The target is 5-hydroxyisourate hydrolase.

Target sequence: MSSLSSHILDTSNGMPASSIEIELMSFDSKQTLAVATSDDDGRASFDTTDLCNGDYTLRFYIKPYCIKNFGSSFFPLIEIHFCVDQKRHYHVPLLLSPFSFSSYRGS

Starting antibody Fv, with VH and VL each numbered sequentially: VH: QITLKESGPTLVKPTQTLTLTCSFSGFSLSDPFVRVGWIRQPPGKALEWLALIYPGGGASHTTSLKTRLTISKDTSKNQVVLTMTNMDPVDTATYYCARRDIKEDSGNKSFDIWGQGTTVTVSS VL: ELVLTQPPSVSAAPGQKVTISCSGSSSDFASLSVSWYQQLPGTAPKLLIYDNNKRPSGIPDRFSGSKSGTSATLGITGLQTGDEADYYCGTWDIKKLIGVFGGGTELTVL

In silico complex, binder last:
């Protein structure tokens, strides 16, 4: 079974984004499978969730962070869809700025 | 004004299933920042967290009771339902529903608004 | 399994200050947020402090919170007879996804 982690970085100031709740859901049904909160280093782990092969969604509840740190929130929330197709650790970080974001498959 | 109210039977017999409904106004379950939980308190004893329901309909439950608890929601009715099977006299308590709202701070894991509670007695 | 330990009771005279401690049984508690609830006799709990030290609207600043390592503290200054209540600390175990409350502290104002 595969494992999952994420990391949220505020690219407007180069600092980790902490205290952001992240919901892991099935892609098709949006059923909640796990929840984590980013720590002081901006990291979140879903180690207690064994991932079968399939499609998933990470939903990042970034609006309060954006209002507090950017003065407004262009994104009401951010979702990243990803595929699990082999047994490994998946790292799916969020690079966040006021009007853009990016992600990639890390390690 | 935000309110929550618990409803259900006040007396159940041992082995029966308890069903409690939390009805609320002033907020919506379609709000992705809202969670609803259940907490109980036996007479003269401490608060005990029972369950929480997330926007996607998934749930978490206290470890010792997870085989007995089900929590579900009906977004159109603004209701959350807790079901607890195989009731026993030790389950006599006041049952509260409460809101968790992470909109202001996504790290806020507190329950900011509580219902008045409903007292359930389990007796033969 | 995380356990939050509070003293069973504390007391102080009107006008004085009191602190109520909340100690976590695991080092994991050091990185978790703590909340505090007041339960007046015969009533539902009310949120006093969230995210270690923040007050909801309507909570006077004589209620304060702090957290250091695996220990959290609720402070109450200018004690009033209306502050007689049970006080609970609470947290969310982000690994197990469960809520945890302390055993509660009975405050007596005398």
């Amino acid at each position: 079974m595969s494992s999952l982690s994420s990391h949220i970085l505020d690219t407007s100031n180069g600092m980790p984004a902490s205290s952001i709740e992240i919901e892991l859901m099935s892609f098709d049904s949006k059923q909640t499978l796990a929840v984590a909160t980013s720590d002081d280093d901006g990291r979140a782990s879903f180690d207690t969730t064994d991932l079968c092969n399939g499609d998933y969604t990470l939903r990042f509840y970034i609006k309060p962070y954006c209002i507090k740190n950017f003065g407004s929130s262009f994104f009401p929330l951010i979702e990243i869809h990803f595929c699990v197709d082999q047994k490994r650790h998946y790292h799916v970080p969020l690079l966040l700025s006021p009007f853009s974001f990016s992600s990639y498959r890390g390690s | 004004q935000i309110t929550l109210k618990e409803s259900g039977p006040t007396l159940v017999k041992p082995t029966q299933t308890l069903t409690l409904t939390c009805s609320f106004s002033g907020f919506s379950l379609s709000d992705p920042f809202v969670r609803v939980g259940w907490i109980r308190q036996p007479p003269g004893k401490a608060l005990e967290w029972l369950a929480l329901i997330y926007p996607g309909g998934g749930a978490s439950h206290t470890t010792s009771l997870k085989t007995r608890l089900t929590i579900s929601k009906d977004t159109s009715k603004n209701q959350v339902v807790l079901t607890m099977t195989n009731m026993d006299p030790v389950d006599t308590a006041t049952y509260y529903c409460a809101r968790r709202d992470i909109k202001e701070d996504s790290g806020n894991k507190s329950f900011d608004i509580w219902g008045q509670g409903t007292t359930v007695t389990v007796s033969s | 399994e995380l356990v939050l330990t509070q003293p069973p009771s504390v007391s102080a005279a009107p006008g004085q200050k009191v602190t109520i401690s909340c100690s976590g049984s695991s080092s994991d508690f050091a990185s978790l947020s703590v909340s505090w609830y007041q339960q007046l006799p015969g009533t539902a709990p009310k949120l006093l402090i969230y995210d270690n030290n923040k007050r909801p609207s309507g909570i006077p600043d004589r209620f304060s919170g702090s957290k250091s390592g695996t220990s959290a503290t609720l402070g109450i200054t200018g004690l009033q007879t209306g502050d007689e209540a049970d006080y609970y600390c609470g947290t969310w175990d982000i690994k197990k996804l469960i809520g945890v409350f302390g055993g509660g502290t009975e405050l007596t104002v005398l």

Nothing here is measured: every structure and every effect on binding is a model's prediction.

## Variant 1: VH G56T/I102W

Pairing G56T in CDR-H2 with I102W in CDR-H3 makes the modelled interaction much weaker. In the starting design, the VH Gly56 backbone hydrogen-bonds to target Thr32, and VH Ile102 rests against target Glu21 and Tyr61. The variant cannot be placed reliably. Either larger side chain might crowd the interface, and the start remains the incumbent.

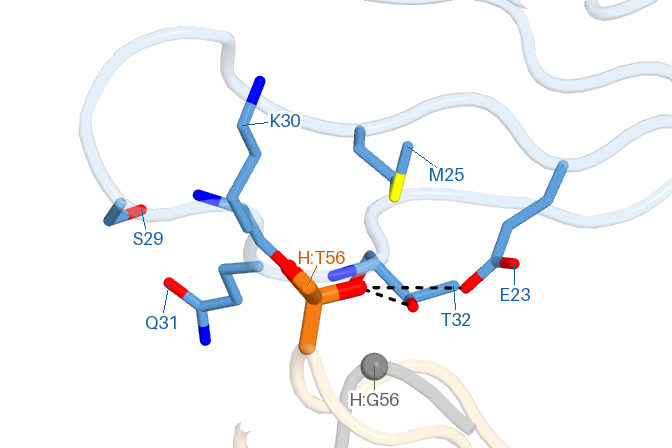
VH G56T near target Glu23 and Thr32, with the old side chain gray, the new one orange and target residues blue. Only one of the repeated predictions is pictured each time, with dashes for its possible hydrogen bonds; the text counts only contacts that most of the models share.

## Variant 2: VH Y54F

Y54F, which removes a hydroxyl from CDR-H2, is computed to be unfavorable. The ring keeps target Val35 but trades target Thr32 for Glu21. New backbone hydrogen bonds, from VH Gly56 to target Glu23 and VH Gly57 to target Thr32, apparently do not compensate, so tyrosine stays.

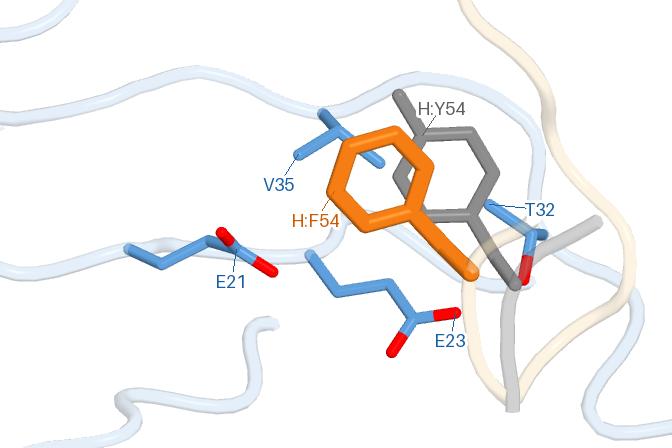
VH Y54F with target Glu21, Glu23, Thr32 and Val35.

## Variant 3: VH S106K

S106K in CDR-H3 comes out ahead in the prediction and becomes the incumbent. The serine hydrogen-bonds to the backbone of target Ser19 and touches target Ile20, whereas lysine has no lasting partner. Meanwhile, the VH Gly56 backbone gains a hydrogen bond to target Glu23, so the benefit may be indirect, through a shift in how the antibody sits.

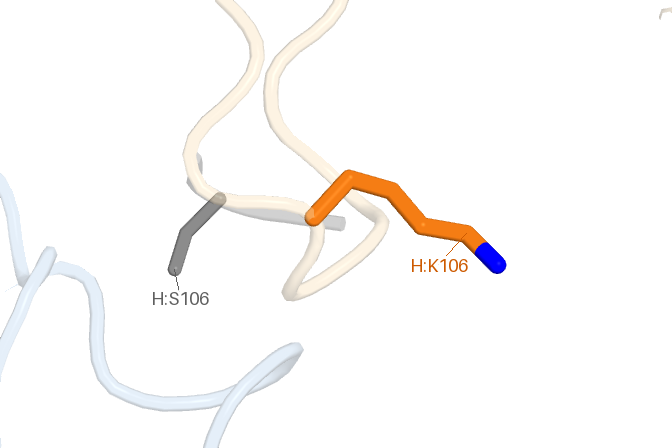
VH S106K, with the old binder superimposed on the new pose and no target residue near enough to draw.

## Variant 4: VH G58A

With G58A in CDR-H2, the modelled interaction gets much weaker. VH Gly58 only grazes target Thr32. Alanine presses against it, but VH Gly56 loses backbone hydrogen bonds to target Glu23 and Thr32. The added methyl probably displaces the loop, a cost that a new contact between VH Pro32 and target Tyr61 does not offset.

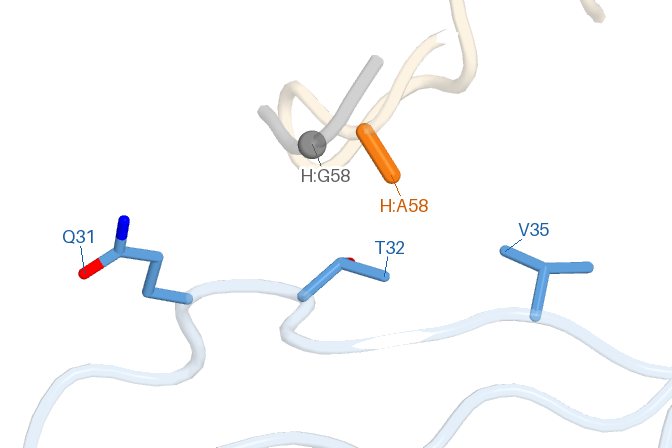
VH G58A beside target Gln31, Thr32 and Val35.

## Variant 5: VH I102R/K103H

The CDR-H3 pair I102R/K103H falls far behind in the prediction. In the incumbent, VH Ile102 lies against target Tyr61, while VH Lys103 skims the target helix at Lys63 and Pro64. No dependable pose emerges for the variant. A charged arginine may suit isoleucine's niche poorly, though the two edits cannot be separated.

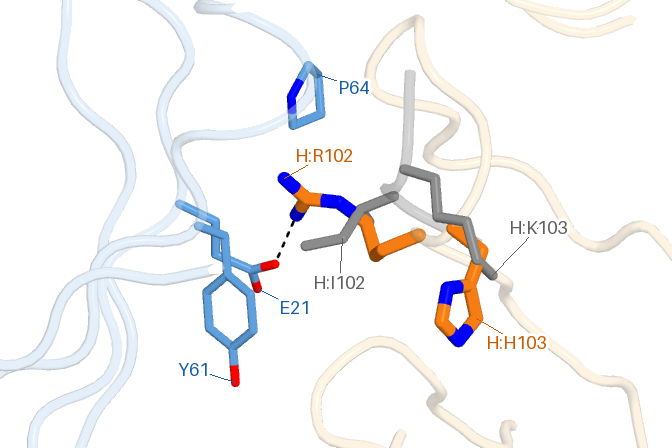
VH I102R/K103H with target Glu21, Tyr61 and Pro64.

## Variant 6: VH Y54F

Made on the incumbent carrying VH Lys106, Y54F is computed to be strongly unfavorable. Both rings contact target Val35, so the contacts do not explain the loss. Together with variant 2, the result suggests that the hydroxyl matters, perhaps because the nearby target surface is partly polar.

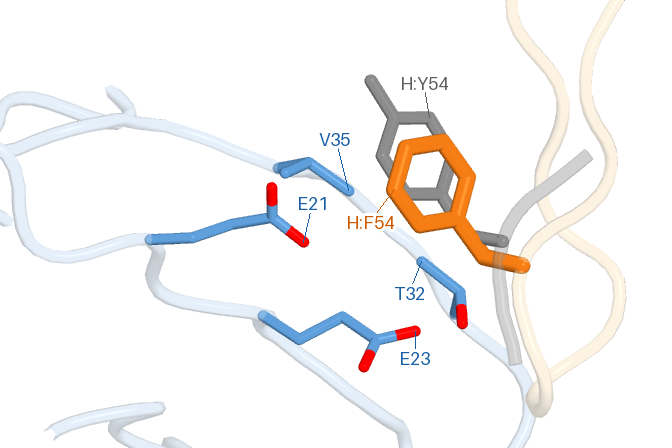
VH Y54F among target Glu21, Glu23, Thr32 and Val35.

## Variant 7: VH N108L/K109T

N108L/K109T in CDR-H3 strengthens the modelled interaction, and both edits are carried forward. VH Asn108 has no stable partner, but leucine settles against Ser19 on a target strand. VH Lys109 only brushes target Ser19 and Thr37, and threonine gives up even that. The VH Gly58 backbone also gains a hydrogen bond to target Thr32. Better packing may contribute, but neither edit can be credited alone.

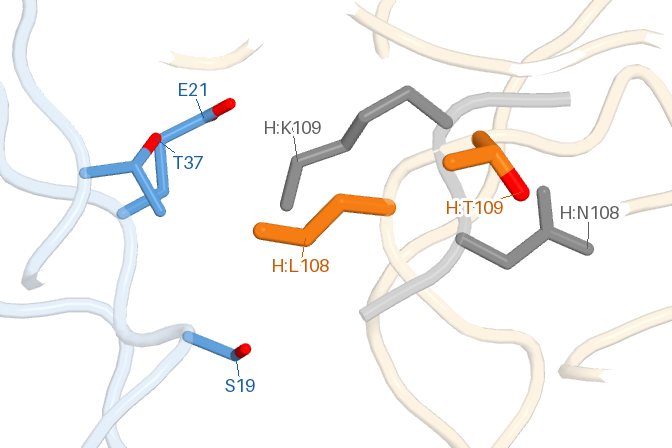
VH N108L/K109T with target Ser19, Glu21 and Thr37.

## Variant 8: VH L108A/VL I94L

Combining VH L108A with I94L in CDR-L3 leaves the design far behind in the prediction. Alanine loses leucine's contact with target Ser19, presumably for lack of reach, while VL Leu94 meets target Thr37 as isoleucine does. VH Arg100 gains a salt bridge to target Glu21, but the hydrogen bond from VH Gly58 to target Thr32 disappears.

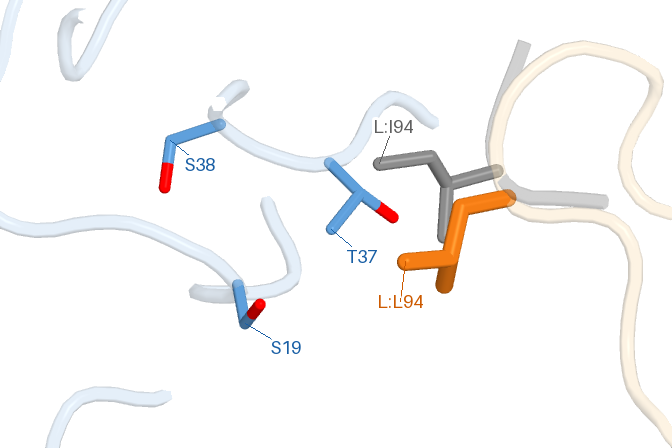
VL I94L near target Ser19, Thr37 and Ser38.

## Variant 9: VH P32W

P32W in CDR-H1 weakens the modelled interaction sharply. Proline sits against target Leu77, and tryptophan keeps that contact while also reaching target Arg59. However, VH Gly58 no longer hydrogen-bonds to target Thr32. The bulky indole may shift the antibody, or the loop may need proline's rigidity.

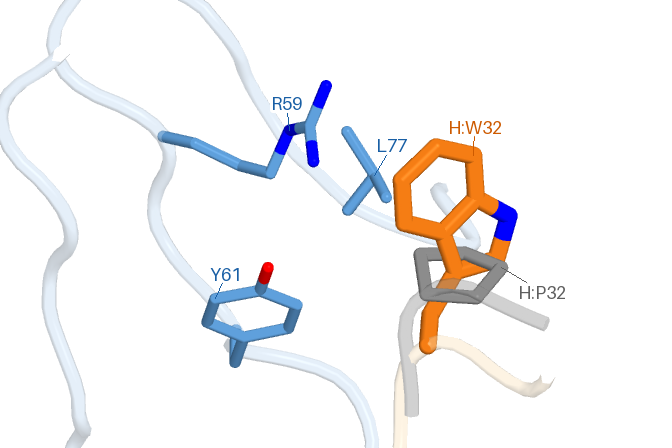
VH P32W with target Arg59, Tyr61 and Leu77.

## Variant 10: VH L108N/F111M

L108N/F111M in CDR-H3 comes out behind in the prediction. Asparagine replaces leucine's packing against target Ser19 with a hydrogen bond to its backbone, and VH Phe33 picks up target Pro76. Neither residue at VH position 111 steadily touches the target, so any effect there probably acts through the antibody's own structure.

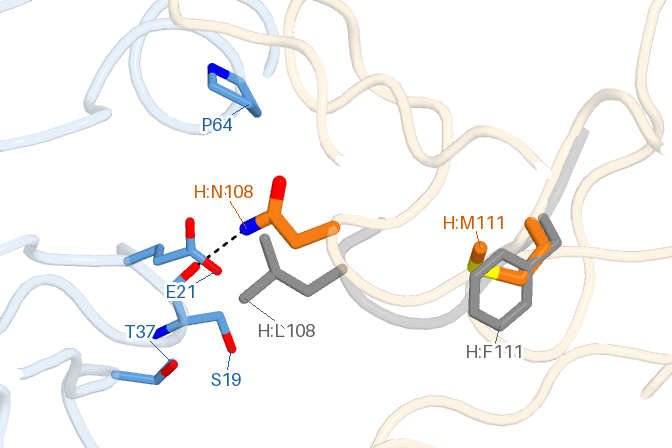
VH L108N/F111M with target Ser19, Glu21, Thr37 and Pro64.

## Variant 11: VH L108N/VL K95N

VH L108N, now joined by K95N in CDR-L3, is computed to be very unfavorable. Unlike leucine, this asparagine hardly reaches target Ser19, and VL position 95 has no firm contact before or after. As in variant 8, VH Arg100 bridges to target Glu21 while VH Gly58 loses its bond to target Thr32. An added salt bridge need not improve a design.

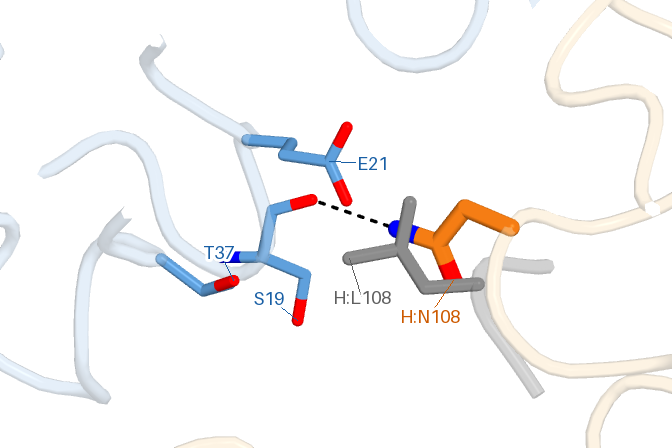
VH L108N beside target Ser19, Glu21 and Thr37.

## Variant 12: VH G56N

The single CDR-H2 edit G56N makes the modelled interaction far weaker. The glycine backbone hydrogen-bonds to target Glu23 and Thr32, including the latter's main chain. With asparagine, no trustworthy complex is predicted. Such a close approach probably leaves no room for a side chain, or requires backbone angles that favor glycine.

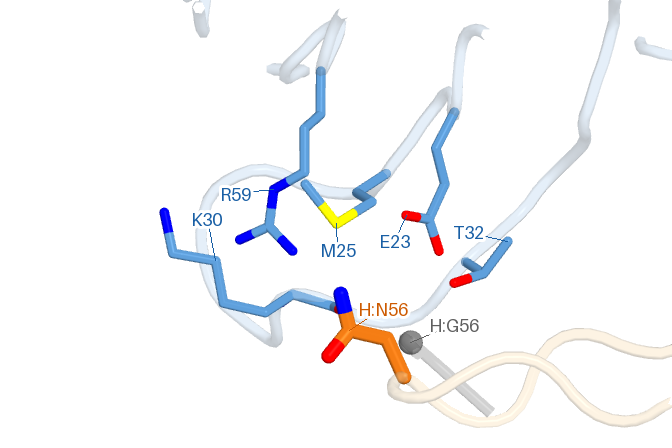
VH G56N with target Glu23, Met25, Thr32 and Arg59.

## Variant 13: VH F33R/Y54F

F33R/Y54F, spanning CDR-H1 and CDR-H2, trails the incumbent by a wide margin in the prediction. VH Phe33 normally leans on target Tyr61 and Lys63, and VH Tyr54 on target Val35, but the variant's placement is uncertain. Losing aromatic packing may hurt, although Y54F is already unfavorable alone, so arginine's share is unknown.

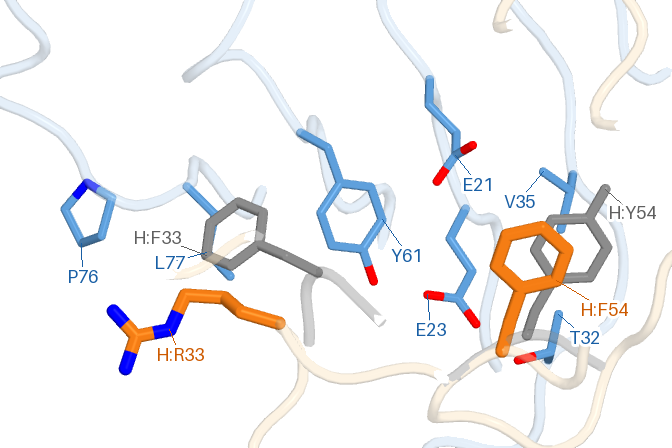
VH F33R/Y54F with target Val35, Tyr61, Pro76 and Leu77.

## Variant 14: VH G56W/VL S31D

VH G56W together with S31D in CDR-L1 is computed to be highly unfavorable. VL Ser31 has no persistent target contact, whereas VH Gly56 bonds to target Glu23 and Thr32. The variant has no reliable pose to inspect, but variant 12 makes tryptophan the likelier cause.

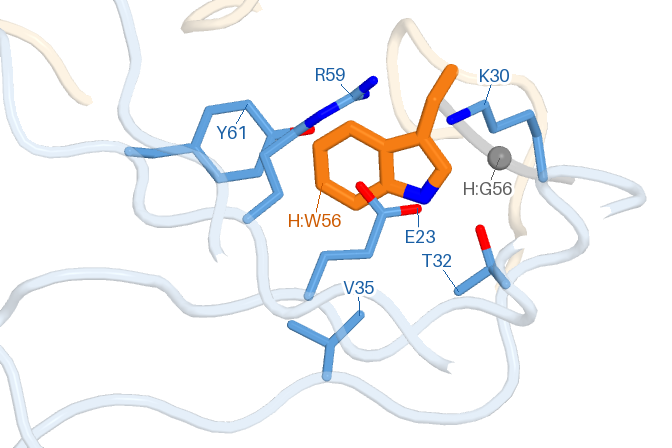
VH G56W near target Glu23, Thr32, Arg59 and Tyr61.

## Variant 15: VH G56E/E104V

The modelled interaction gets much weaker with G56E/E104V. VH Glu104 in CDR-H3 has only a glancing contact with target Pro64 to lose. Glutamate at VH position 56 would bring bulk and like charge to where glycine bonds with target Glu23. That reading is tentative, because the variant's binding mode is unresolved.

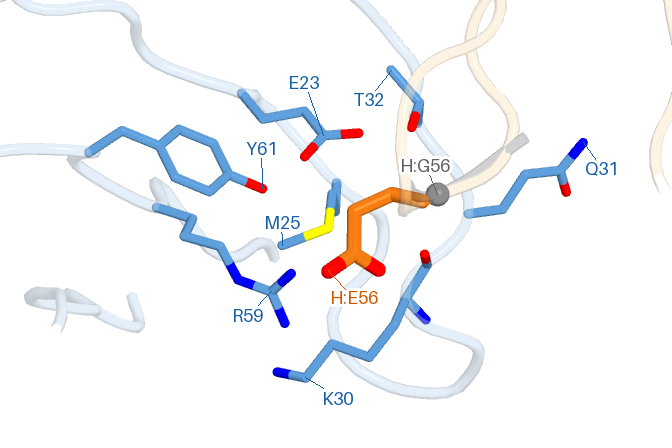
VH G56E, with the variant overlaid on the earlier design's pose, near target Glu23, Lys30 and Thr32.

## Variant 16: VH P55H/G56F

The adjacent CDR-H2 edits P55H/G56F come out far behind in the prediction. VH Pro55 lightly borders target Glu23, Thr32, Arg59 and Tyr61, and may hold VH Gly56 in position for its hydrogen bonds. Two aromatic rings plausibly overfill this turn, and no convincing pose results.

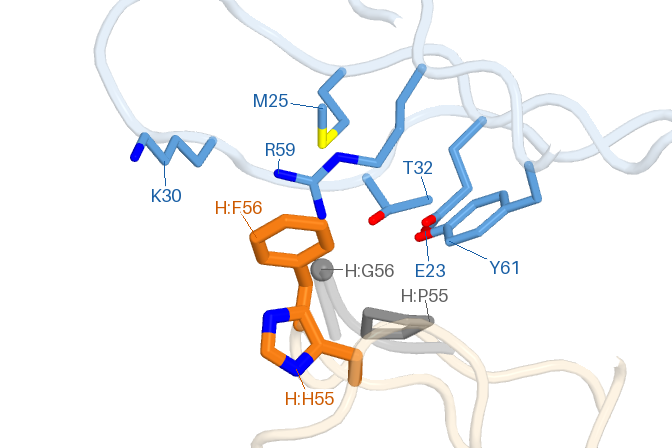
VH P55H/G56F with target Glu23, Thr32, Arg59 and Tyr61.

## Variant 17: VH V36A/K106S

V36A in CDR-H1 with K106S in CDR-H3 is computed to be favorable, and both are kept. VH position 36 has no regular target contact either way. In place of the unengaged lysine, the restored VH Ser106 touches Pro64 on the target helix, rather than target Ser19 as it does at the start. VH Leu108 also leaves target Ser19. CDR-H3 appears to have shifted, so the preferred residue at VH position 106 may depend on its surroundings, though V36A could equally drive the gain.

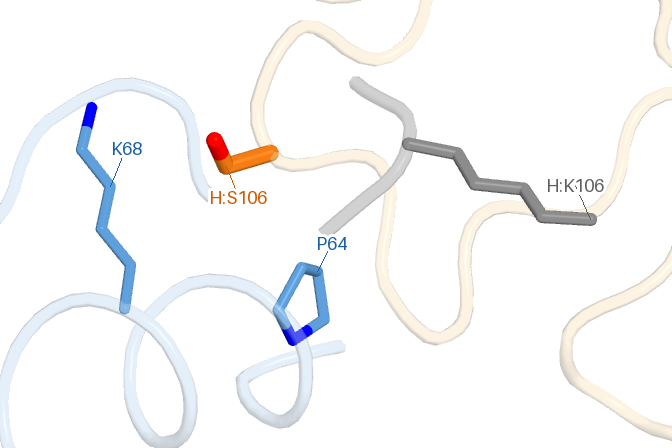
VH K106S, with the old binder superimposed on the new pose, near target Pro64 and Lys68.

## What the target wants

The best design is variant 17, which differs from the start by VH V36A/N108L/K109T. It comes out far ahead of the start in the prediction, and its interface is modelled with confidence.

Final sequence: VH: QITLKESGPTLVKPTQTLTLTCSFSGFSLSDPFVRAGWIRQPPGKALEWLALIYPGGGASHTTSLKTRLTISKDTSKNQVVLTMTNMDPVDTATYYCARRDIKEDSGLTSFDIWGQGTTVTVSS VL: ELVLTQPPSVSAAPGQKVTISCSGSSSDFASLSVSWYQQLPGTAPKLLIYDNNKRPSGIPDRFSGSKSGTSATLGITGLQTGDEADYYCGTWDIKKLIGVFGGGTELTVL

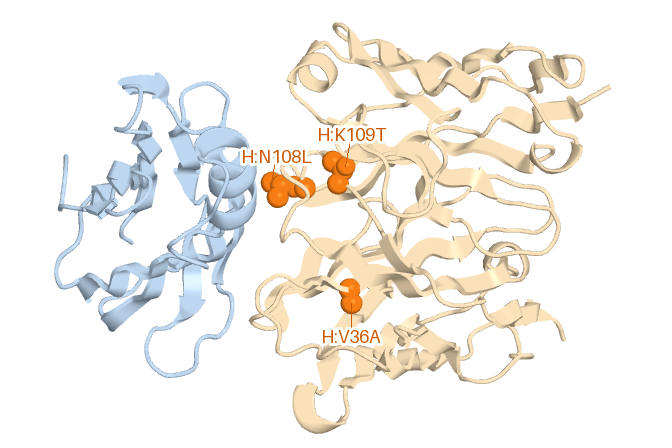
The final complex, with the target pale blue, the binder pale orange and side chains that differ from the start as orange spheres.

The predictions favor a compact CDR-H2 in which VH Gly56, Gly57 and Gly58 offer their backbones to target Thr32, with VH Gly56 also bonding to target Glu23. Beside them, VH Tyr54 is preferred with its hydroxyl and shares target Val35 with VL Leu97, while VL Ile94 covers target Thr37.

Nonpolar side chains carry another patch: VH Pro32 and Phe33 meet target Leu77, and VH Phe33 and Ile102 meet target Tyr61. VH Arg35, never edited, supplies a positive charge for target Glu21. In CDR-H3, VH Glu104 and Ser106 reach the target helix at Ile67 and Pro64. Designs with VH Leu108 fare better than those with alanine or asparagine, although that evidence comes only from paired edits.

The predictions argue against any side chain tried at VH position 56, even a methyl at 58, tryptophan at 32 and phenylalanine at 54. Less directly, they disfavor arginine at VH position 33 and bulk or charge at 102. Above all, they favor keeping the CDR-H2 backbone hydrogen bonds over trading them for new contacts elsewhere.